# Fitting a nanobody to a helical patch on GlcE

How does a binder grip a surface with so few chemical handles? This site on GlcE, a glycolate oxidase subunit from Alphaproteobacteria, is largely a helical face of alanine, glycine and valine, bordered by a strand bearing charged residues. A nanobody has to match the shape of the nonpolar part while accommodating the charges beside it.

Target: MKHAGPAALDALAPLLEAIRARPGLTERKPGVFYRKHQAWLHFHEDPAGLFADLKVEGDWKRFDVTDAAGGVALVACLDAEIGA

Starting nanobody: QVQLVESGGGLVQAGGSLRLSCAASGSTDSINVLGWYRQAPGKQRELVAVIDRSGKTYYADSVEGRSTISSDNAKNTVYLQLSSLKPEDTAVYYCNAIILLDPLSFDIDEYWGQGTQVTVSS

This is the structural model for those sequences.
Amino acid sequence: MKHAGPAALDALAPLLEAIRARPGLTERKPGVFYRKHQAWLHFHEDPAGLFADLKVEGDWKRFDVTDAAGGVALVACLDAEIGA
Amino acid sequence: QVQLVESGGGLVQAGGSLRLSCAASGSTDSINVLGWYRQAPGKQRELVAVIDRSGKTYYADSVEGRSTISSDNAKNTVYLQLSSLKPEDTAVYYCNAIILLDPLSFDIDEYWGQGTQVTVSS
């Protein structure tokens, strides 16, 4: 599994735009987000699909975001982290 | 339009178990994600668990290993099984549903139940 390349990031564009609209995030590279000066959310590609890793309480949780429903689950979880 | 009704809350001793239920009605075929949240007195609402339409689940660290979210599509119902309950699990538990209205703009709609109280005594 490798960091998402340009084509993978293009496929994730609607999800990425939704994430960029959230406050308090710094996108240091395309698809790589920092919060409170720490690496917080980034994307990977794999033959099995597209994946997001979100930092929750010091641990990385992986979401399958190959389809939009998985993207909704990711956004639900990241909003809970931002509001915490 | 989606309506959500929680049930199964109550008073339970520490170390005990409860099964919360959330019955969904209305446009239930459109739901992409179902979830459980909780709010303890004086605290912000926090996520407990979510399940997507493919059956994949995600849990908050505070309940991982002590909770199971599941769904019964025939009954349009989502469940949260809580075990090894602690006094700090005392909260109002809310069911949540998210519908993806437009995947191209990532536009969503969100529905909440009225909540069910869980009280864990020591």

All structures and binding outcomes here were predicted by computer, and none was measured at the bench. Residues are numbered sequentially along each chain, without an antibody numbering scheme. Every change was made in the nanobody, and each design was compared with the baseline, the best design up to that point.

## The CDR loops on the helical face

L100W, in CDR3, was predicted to be very harmful. Leu100 had rested against the target's Ala68 and Val72, and with tryptophan there the model could not place the nanobody reliably. The indole was probably too bulky for that spot.

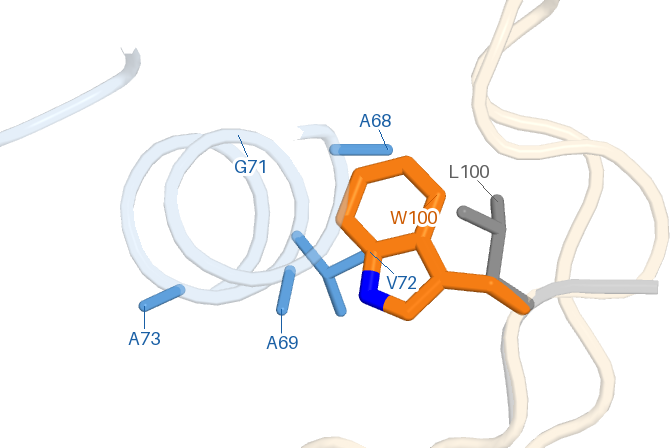
L100W laid onto the earlier pose near target Ala68 and Val72, with the old side chain gray, the new one orange and target residues blue. In every panel, a dashed line is a polar contact in that particular model; the text counts only contacts that most of the models share.

With D52N, in CDR2, computed binding fell sharply. Asp52 had only grazed the target's Ala69 and Gly70, yet the variant had no dependable pose. Such light contacts did not explain why swapping a carboxylate for an amide cost so much.

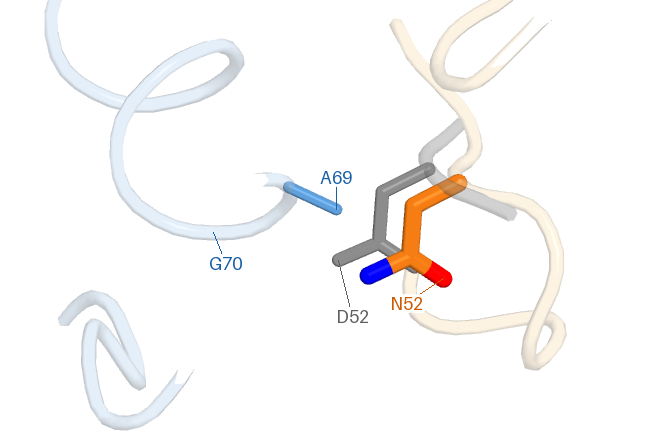
D52N beside target Ala69 and Gly70.

F106V also sent computed binding far down. In CDR3, Phe106 had bridged two helical segments of the target, touching Pro14, Leu15 and Ala18 on one and Gly71, Val72 and Val75 on the other. The variant's placement was uncertain, presumably because valine was too short to span that nonpolar surface.

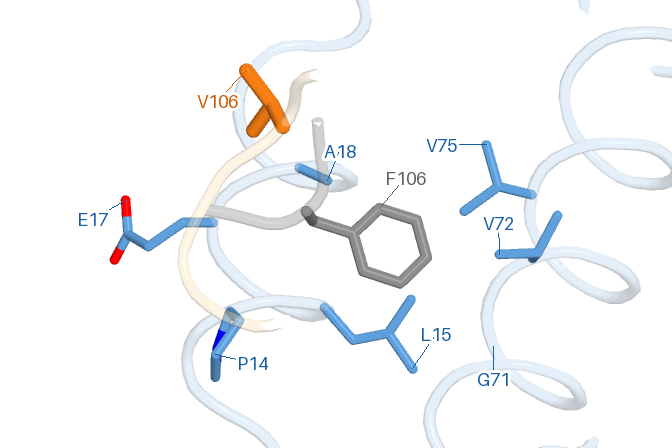
F106V laid onto the earlier pose, among target Pro14, Leu15, Ala18, Gly71, Val72 and Val75.

The CDR1 change N32F was predicted to do severe harm. Asn32 had just brushed the target's Ala69, and phenylalanine left no convincing complex. A rigid ring may have been hard to fit so near the helix.

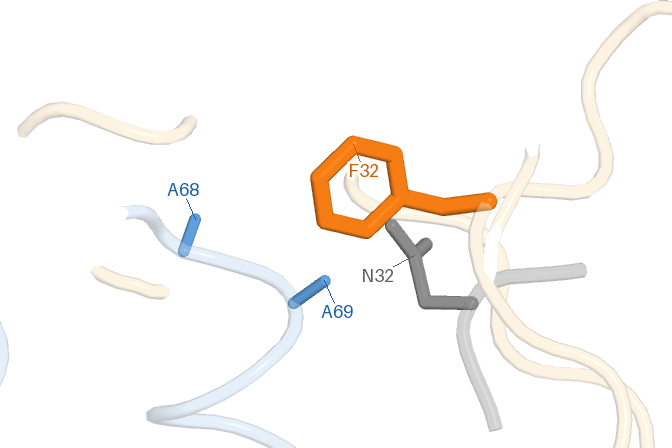
N32F next to target Ala68 and Ala69.

F106W was predicted to be harmless, though no improvement. Tryptophan lost phenylalanine's contact with the target's Pro14 but kept Leu15, Ala18, Gly71, Val72 and Val75. Set beside the valine result, this suggested that the position needed a broad nonpolar side chain. Phe106 stayed.

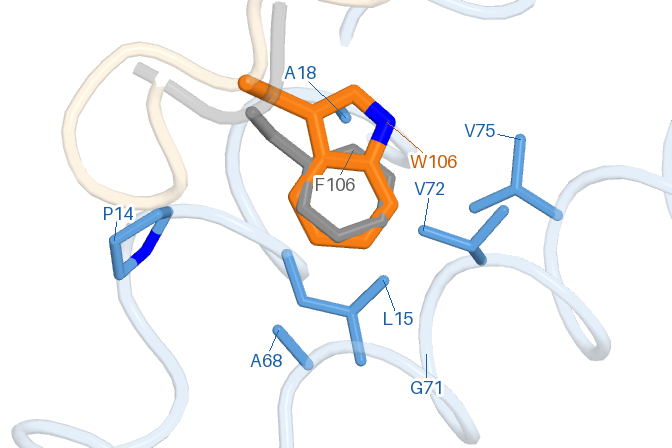
F106W among target Pro14, Leu15, Ala18, Gly71, Val72 and Val75.

Computed binding went up with N32Q, which became the baseline. Where asparagine had hardly reached the target's Ala69, glutamine lay against both Ala69 and Val72. Its extra methylene likely added reach without the bulk of a ring. The gain came even though the nanobody's Tyr59 lost a backbone hydrogen bond to target Lys61, and Leu100 eased away from target Val72.

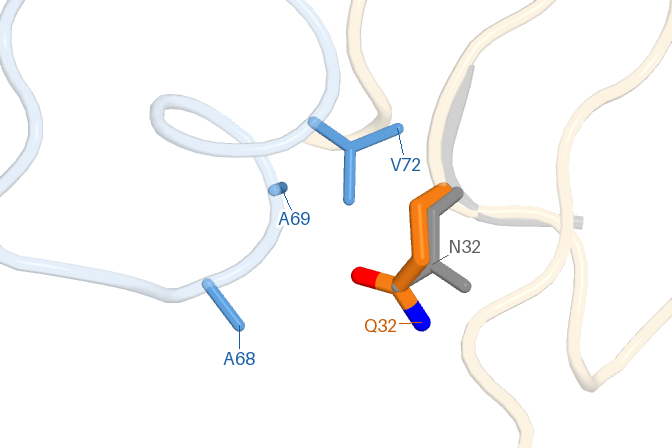
N32Q alongside target Ala68, Ala69 and Val72.

I98E, in CDR3, was predicted to be harmful and was dropped. Ile98 had packed against the target's Val72, whereas glutamate only skimmed Val72 and Ala76. The nanobody's Leu100 and Ile108 gained contact with Val72, and Ile108 with Val75 too, but that did not compensate. A carboxylate probably paid for shedding water beside a surface offering no charged partner.

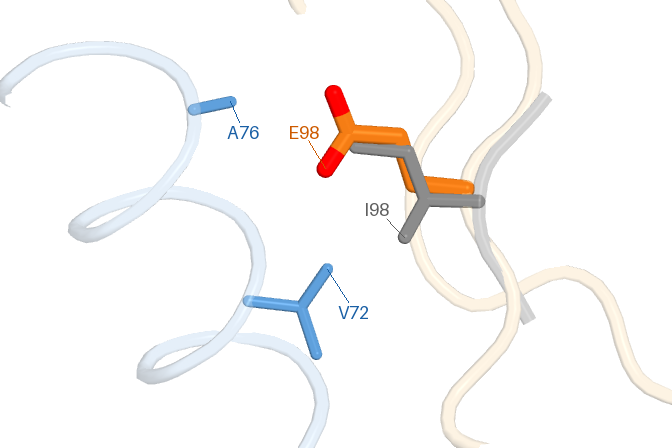
I98E facing target Val72 and Ala76.

## CDR2 between strand and helix

Y58L brought a steep drop in computed binding. Tyr58 had joined the target's strand to its helix by lying against Phe63, Ala73 and Cys77, and with leucine no trustworthy pose emerged. Nonpolar character alone seemed insufficient to replace the long, flat ring.

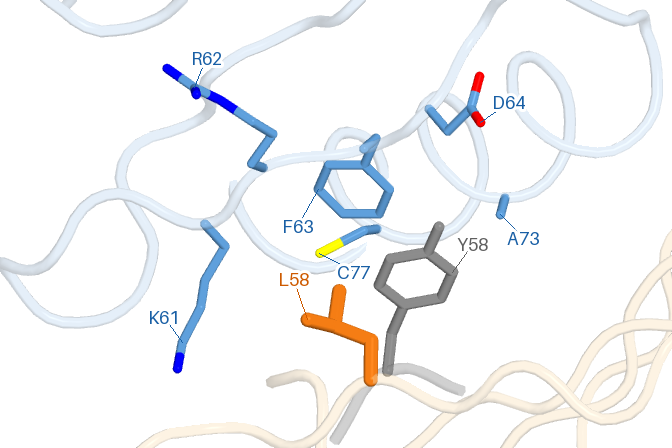
Y58L near target Phe63, Ala73 and Cys77.

D52T was predicted to be helpful and joined Gln32 in the baseline. Threonine packed against the target's Ala69, as aspartate by then did, so the differences lay nearby. The nanobody's Tyr58 gained a hydrogen bond to the backbone of target Asp64, and Tyr59 recovered its backbone bond to target Lys61. Meanwhile, Lys56 stopped packing on target Asp64, and Tyr58 on target Cys77.

Because neutral asparagine had fared badly here, albeit in an earlier baseline, charge removal was an unlikely explanation on its own. Threonine's compact, branched shape may have seated CDR2 better.

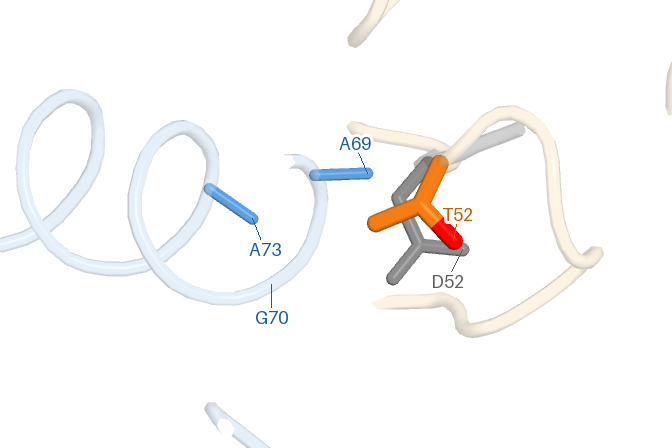
D52T beside target Ala69, Gly70 and Ala73.

## CDR3 and the neighboring loops

P103L left computed binding about level and was not kept. Pro103 had only grazed the target's Pro14, and leucine added just a light touch on Ala68. Neither appeared to bury enough surface to matter.

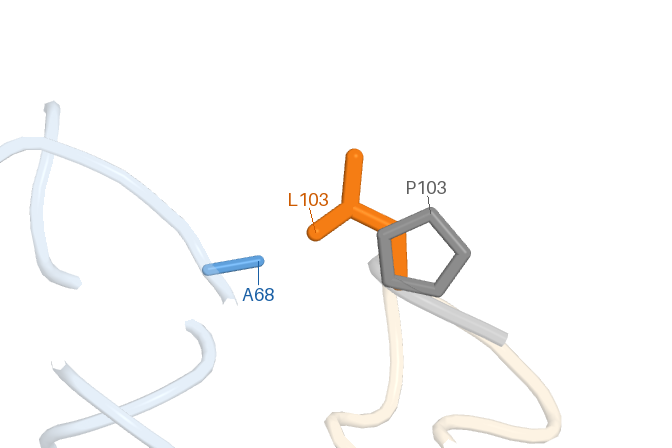
P103L near target Ala68.

D109E was likewise predicted to be harmless, and Asp109 remained. Neither acid made lasting contact with the target, so the longer side chain had no evident partner to reach.

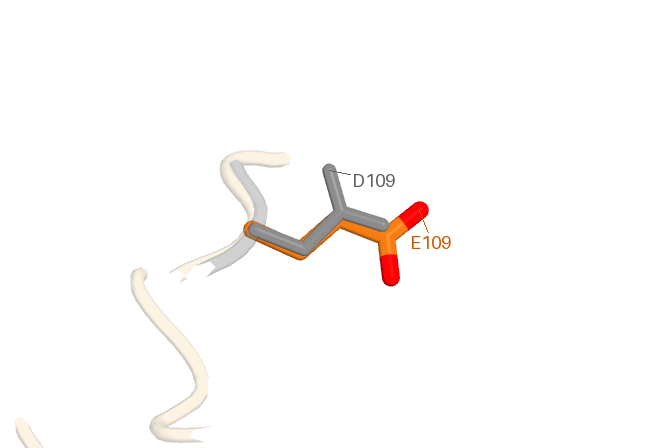
D109E, with no target residue close enough to draw.

One design combined Q32L, Y59F, L100I and F106L, and its computed binding went down heavily. Leu32 touched the target's Ala68 and Ala69 but gave up Val72. Phe59 kept the backbone bond to target Lys61, which needs no hydroxyl, and Ile100 stayed as loosely placed as leucine had been. Leu106 held only target Pro14 and Leu15, losing Ala18, Gly71, Val72 and Val75. That broken bridge was a plausible cause, although no single change could be blamed.

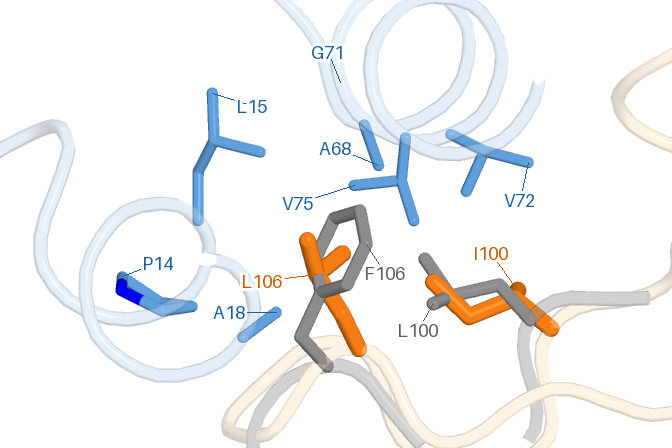
F106L and L100I near target Pro14, Leu15, Ala68, Val72 and Val75.

L101V made no real difference to computed binding, so the baseline stood. Neither leucine nor valine engaged the target consistently, despite being next in sequence to Leu100.

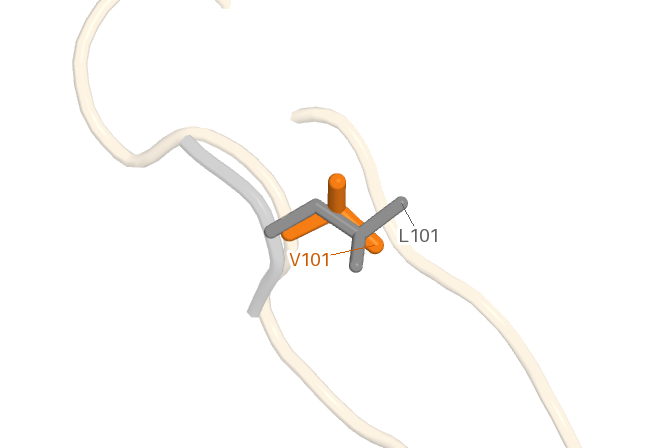
L101V, with no target residue within drawing distance.

Together, Q32V, T52W, Y58V and I98W were predicted to be very harmful. The original residues had covered the target's Phe63, Ala69, Val72 and Ala73, and the variant could not be positioned with confidence. Two tryptophans may have crowded the helix while two valines fell short, but their effects could not be separated.

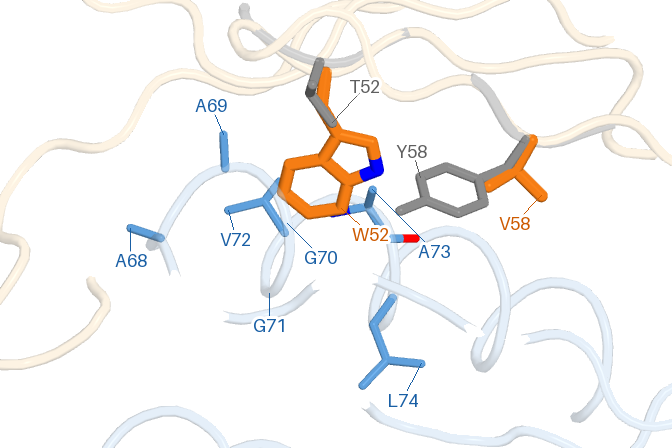
Y58V and T52W laid onto the earlier pose, near target Ala69, Gly70 and Ala73.

The combination of R53S, I98A, D102S and D107V raised computed binding and became the baseline. Ser53 and Ala98 only brushed the target's Ala69 and Val72, respectively, where their predecessors had packed. Positions 102 and 107 had no stable contact before or after.

Elsewhere, Gln32 gained a hydrogen bond to the backbone of target Ala69, framework Leu47 reached target Ala76, and Leu100 regained target Val72, while Phe106 lost target Val75. Smaller side chains may have let the nanobody settle differently on the helix, though the credit belonged to the group. The result also suggested that I98E had suffered more from added charge than from lost packing.

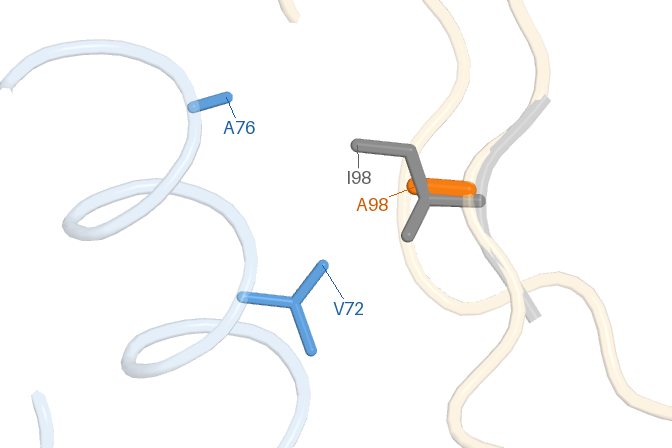
I98A facing target Val72 and Ala76.

## CDR2 and the framework

Y58Q was predicted to be strongly harmful and was discarded. Glutamine kept the target's Phe63 and picked up Lys61, but it lost Ala73 and hydrogen-bonded to the backbone of Arg62 instead of Asp64. The nanobody's Gln32 lost its hydrogen bond, and Leu47 left target Ala76 and Ala80. Framework Tyr37 met target Ala80, while Glu46 came against the like-charged target Glu57. With the leucine result, this suggested that tyrosine's ring helped hold the whole interface in register.

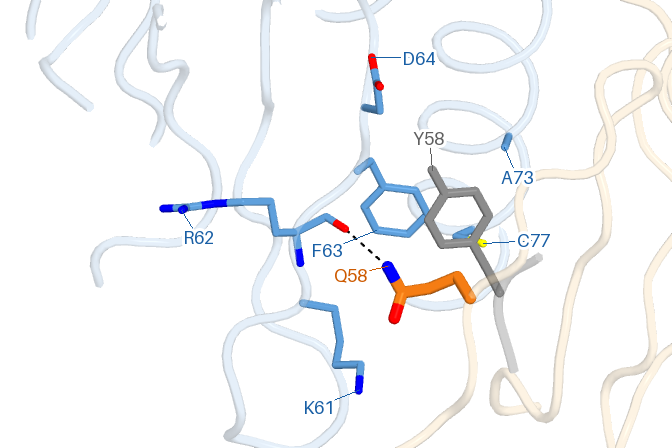
Y58Q among target Lys61, Arg62, Phe63, Asp64 and Ala73.

## The interface as a whole

The best design carried N32Q, D52T, R53S, I98A, D102S and D107V. Its predicted binding was far better than the start's, and its interface was modelled with confidence.

Best nanobody: QVQLVESGGGLVQAGGSLRLSCAASGSTDSIQVLGWYRQAPGKQRELVAVITSSGKTYYADSVEGRSTISSDNAKNTVYLQLSSLKPEDTAVYYCNAAILLSPLSFVIDEYWGQGTQVTVSS

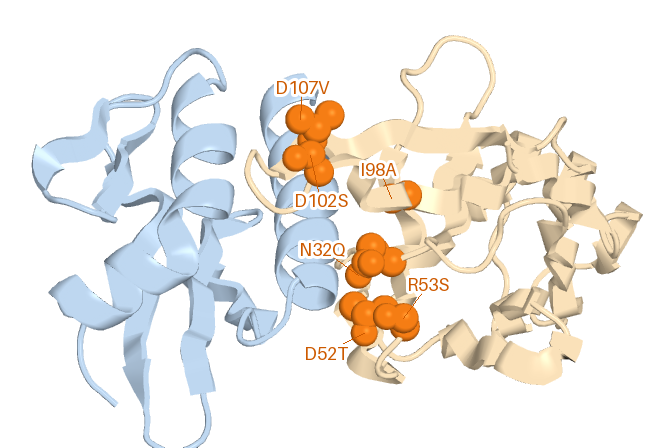
The final complex, with the target pale blue, the nanobody pale orange and side chains that differ from the start as orange spheres.

The predictions favored two aromatic anchors on the nanobody: phenylalanine or tryptophan at 106, bridging the target's helical segments, and tyrosine at 58, covering target Phe63 and Ala73 while bonding to the Asp64 backbone. Near target Ala69, they favored glutamine at 32 and threonine at 52. Val33, Leu47, Leu100 and Ile108 supplied modest nonpolar side chains along the helix, and alanine sufficed at 98 alongside its companion changes.

The polar border was modelled with salt bridges from the nanobody's Lys56 to target Asp64 and from its Asp61 and Glu64 to target Lys61, plus a hydrogen bond from Ser54 to target Asp67. None of these nanobody residues was varied.

The predictions argued against shrinking either anchor, placing large rings at 32 or 100, using asparagine at 52, or putting an acid at 98. They were largely indifferent to the changes tried at 101, 103 and 109.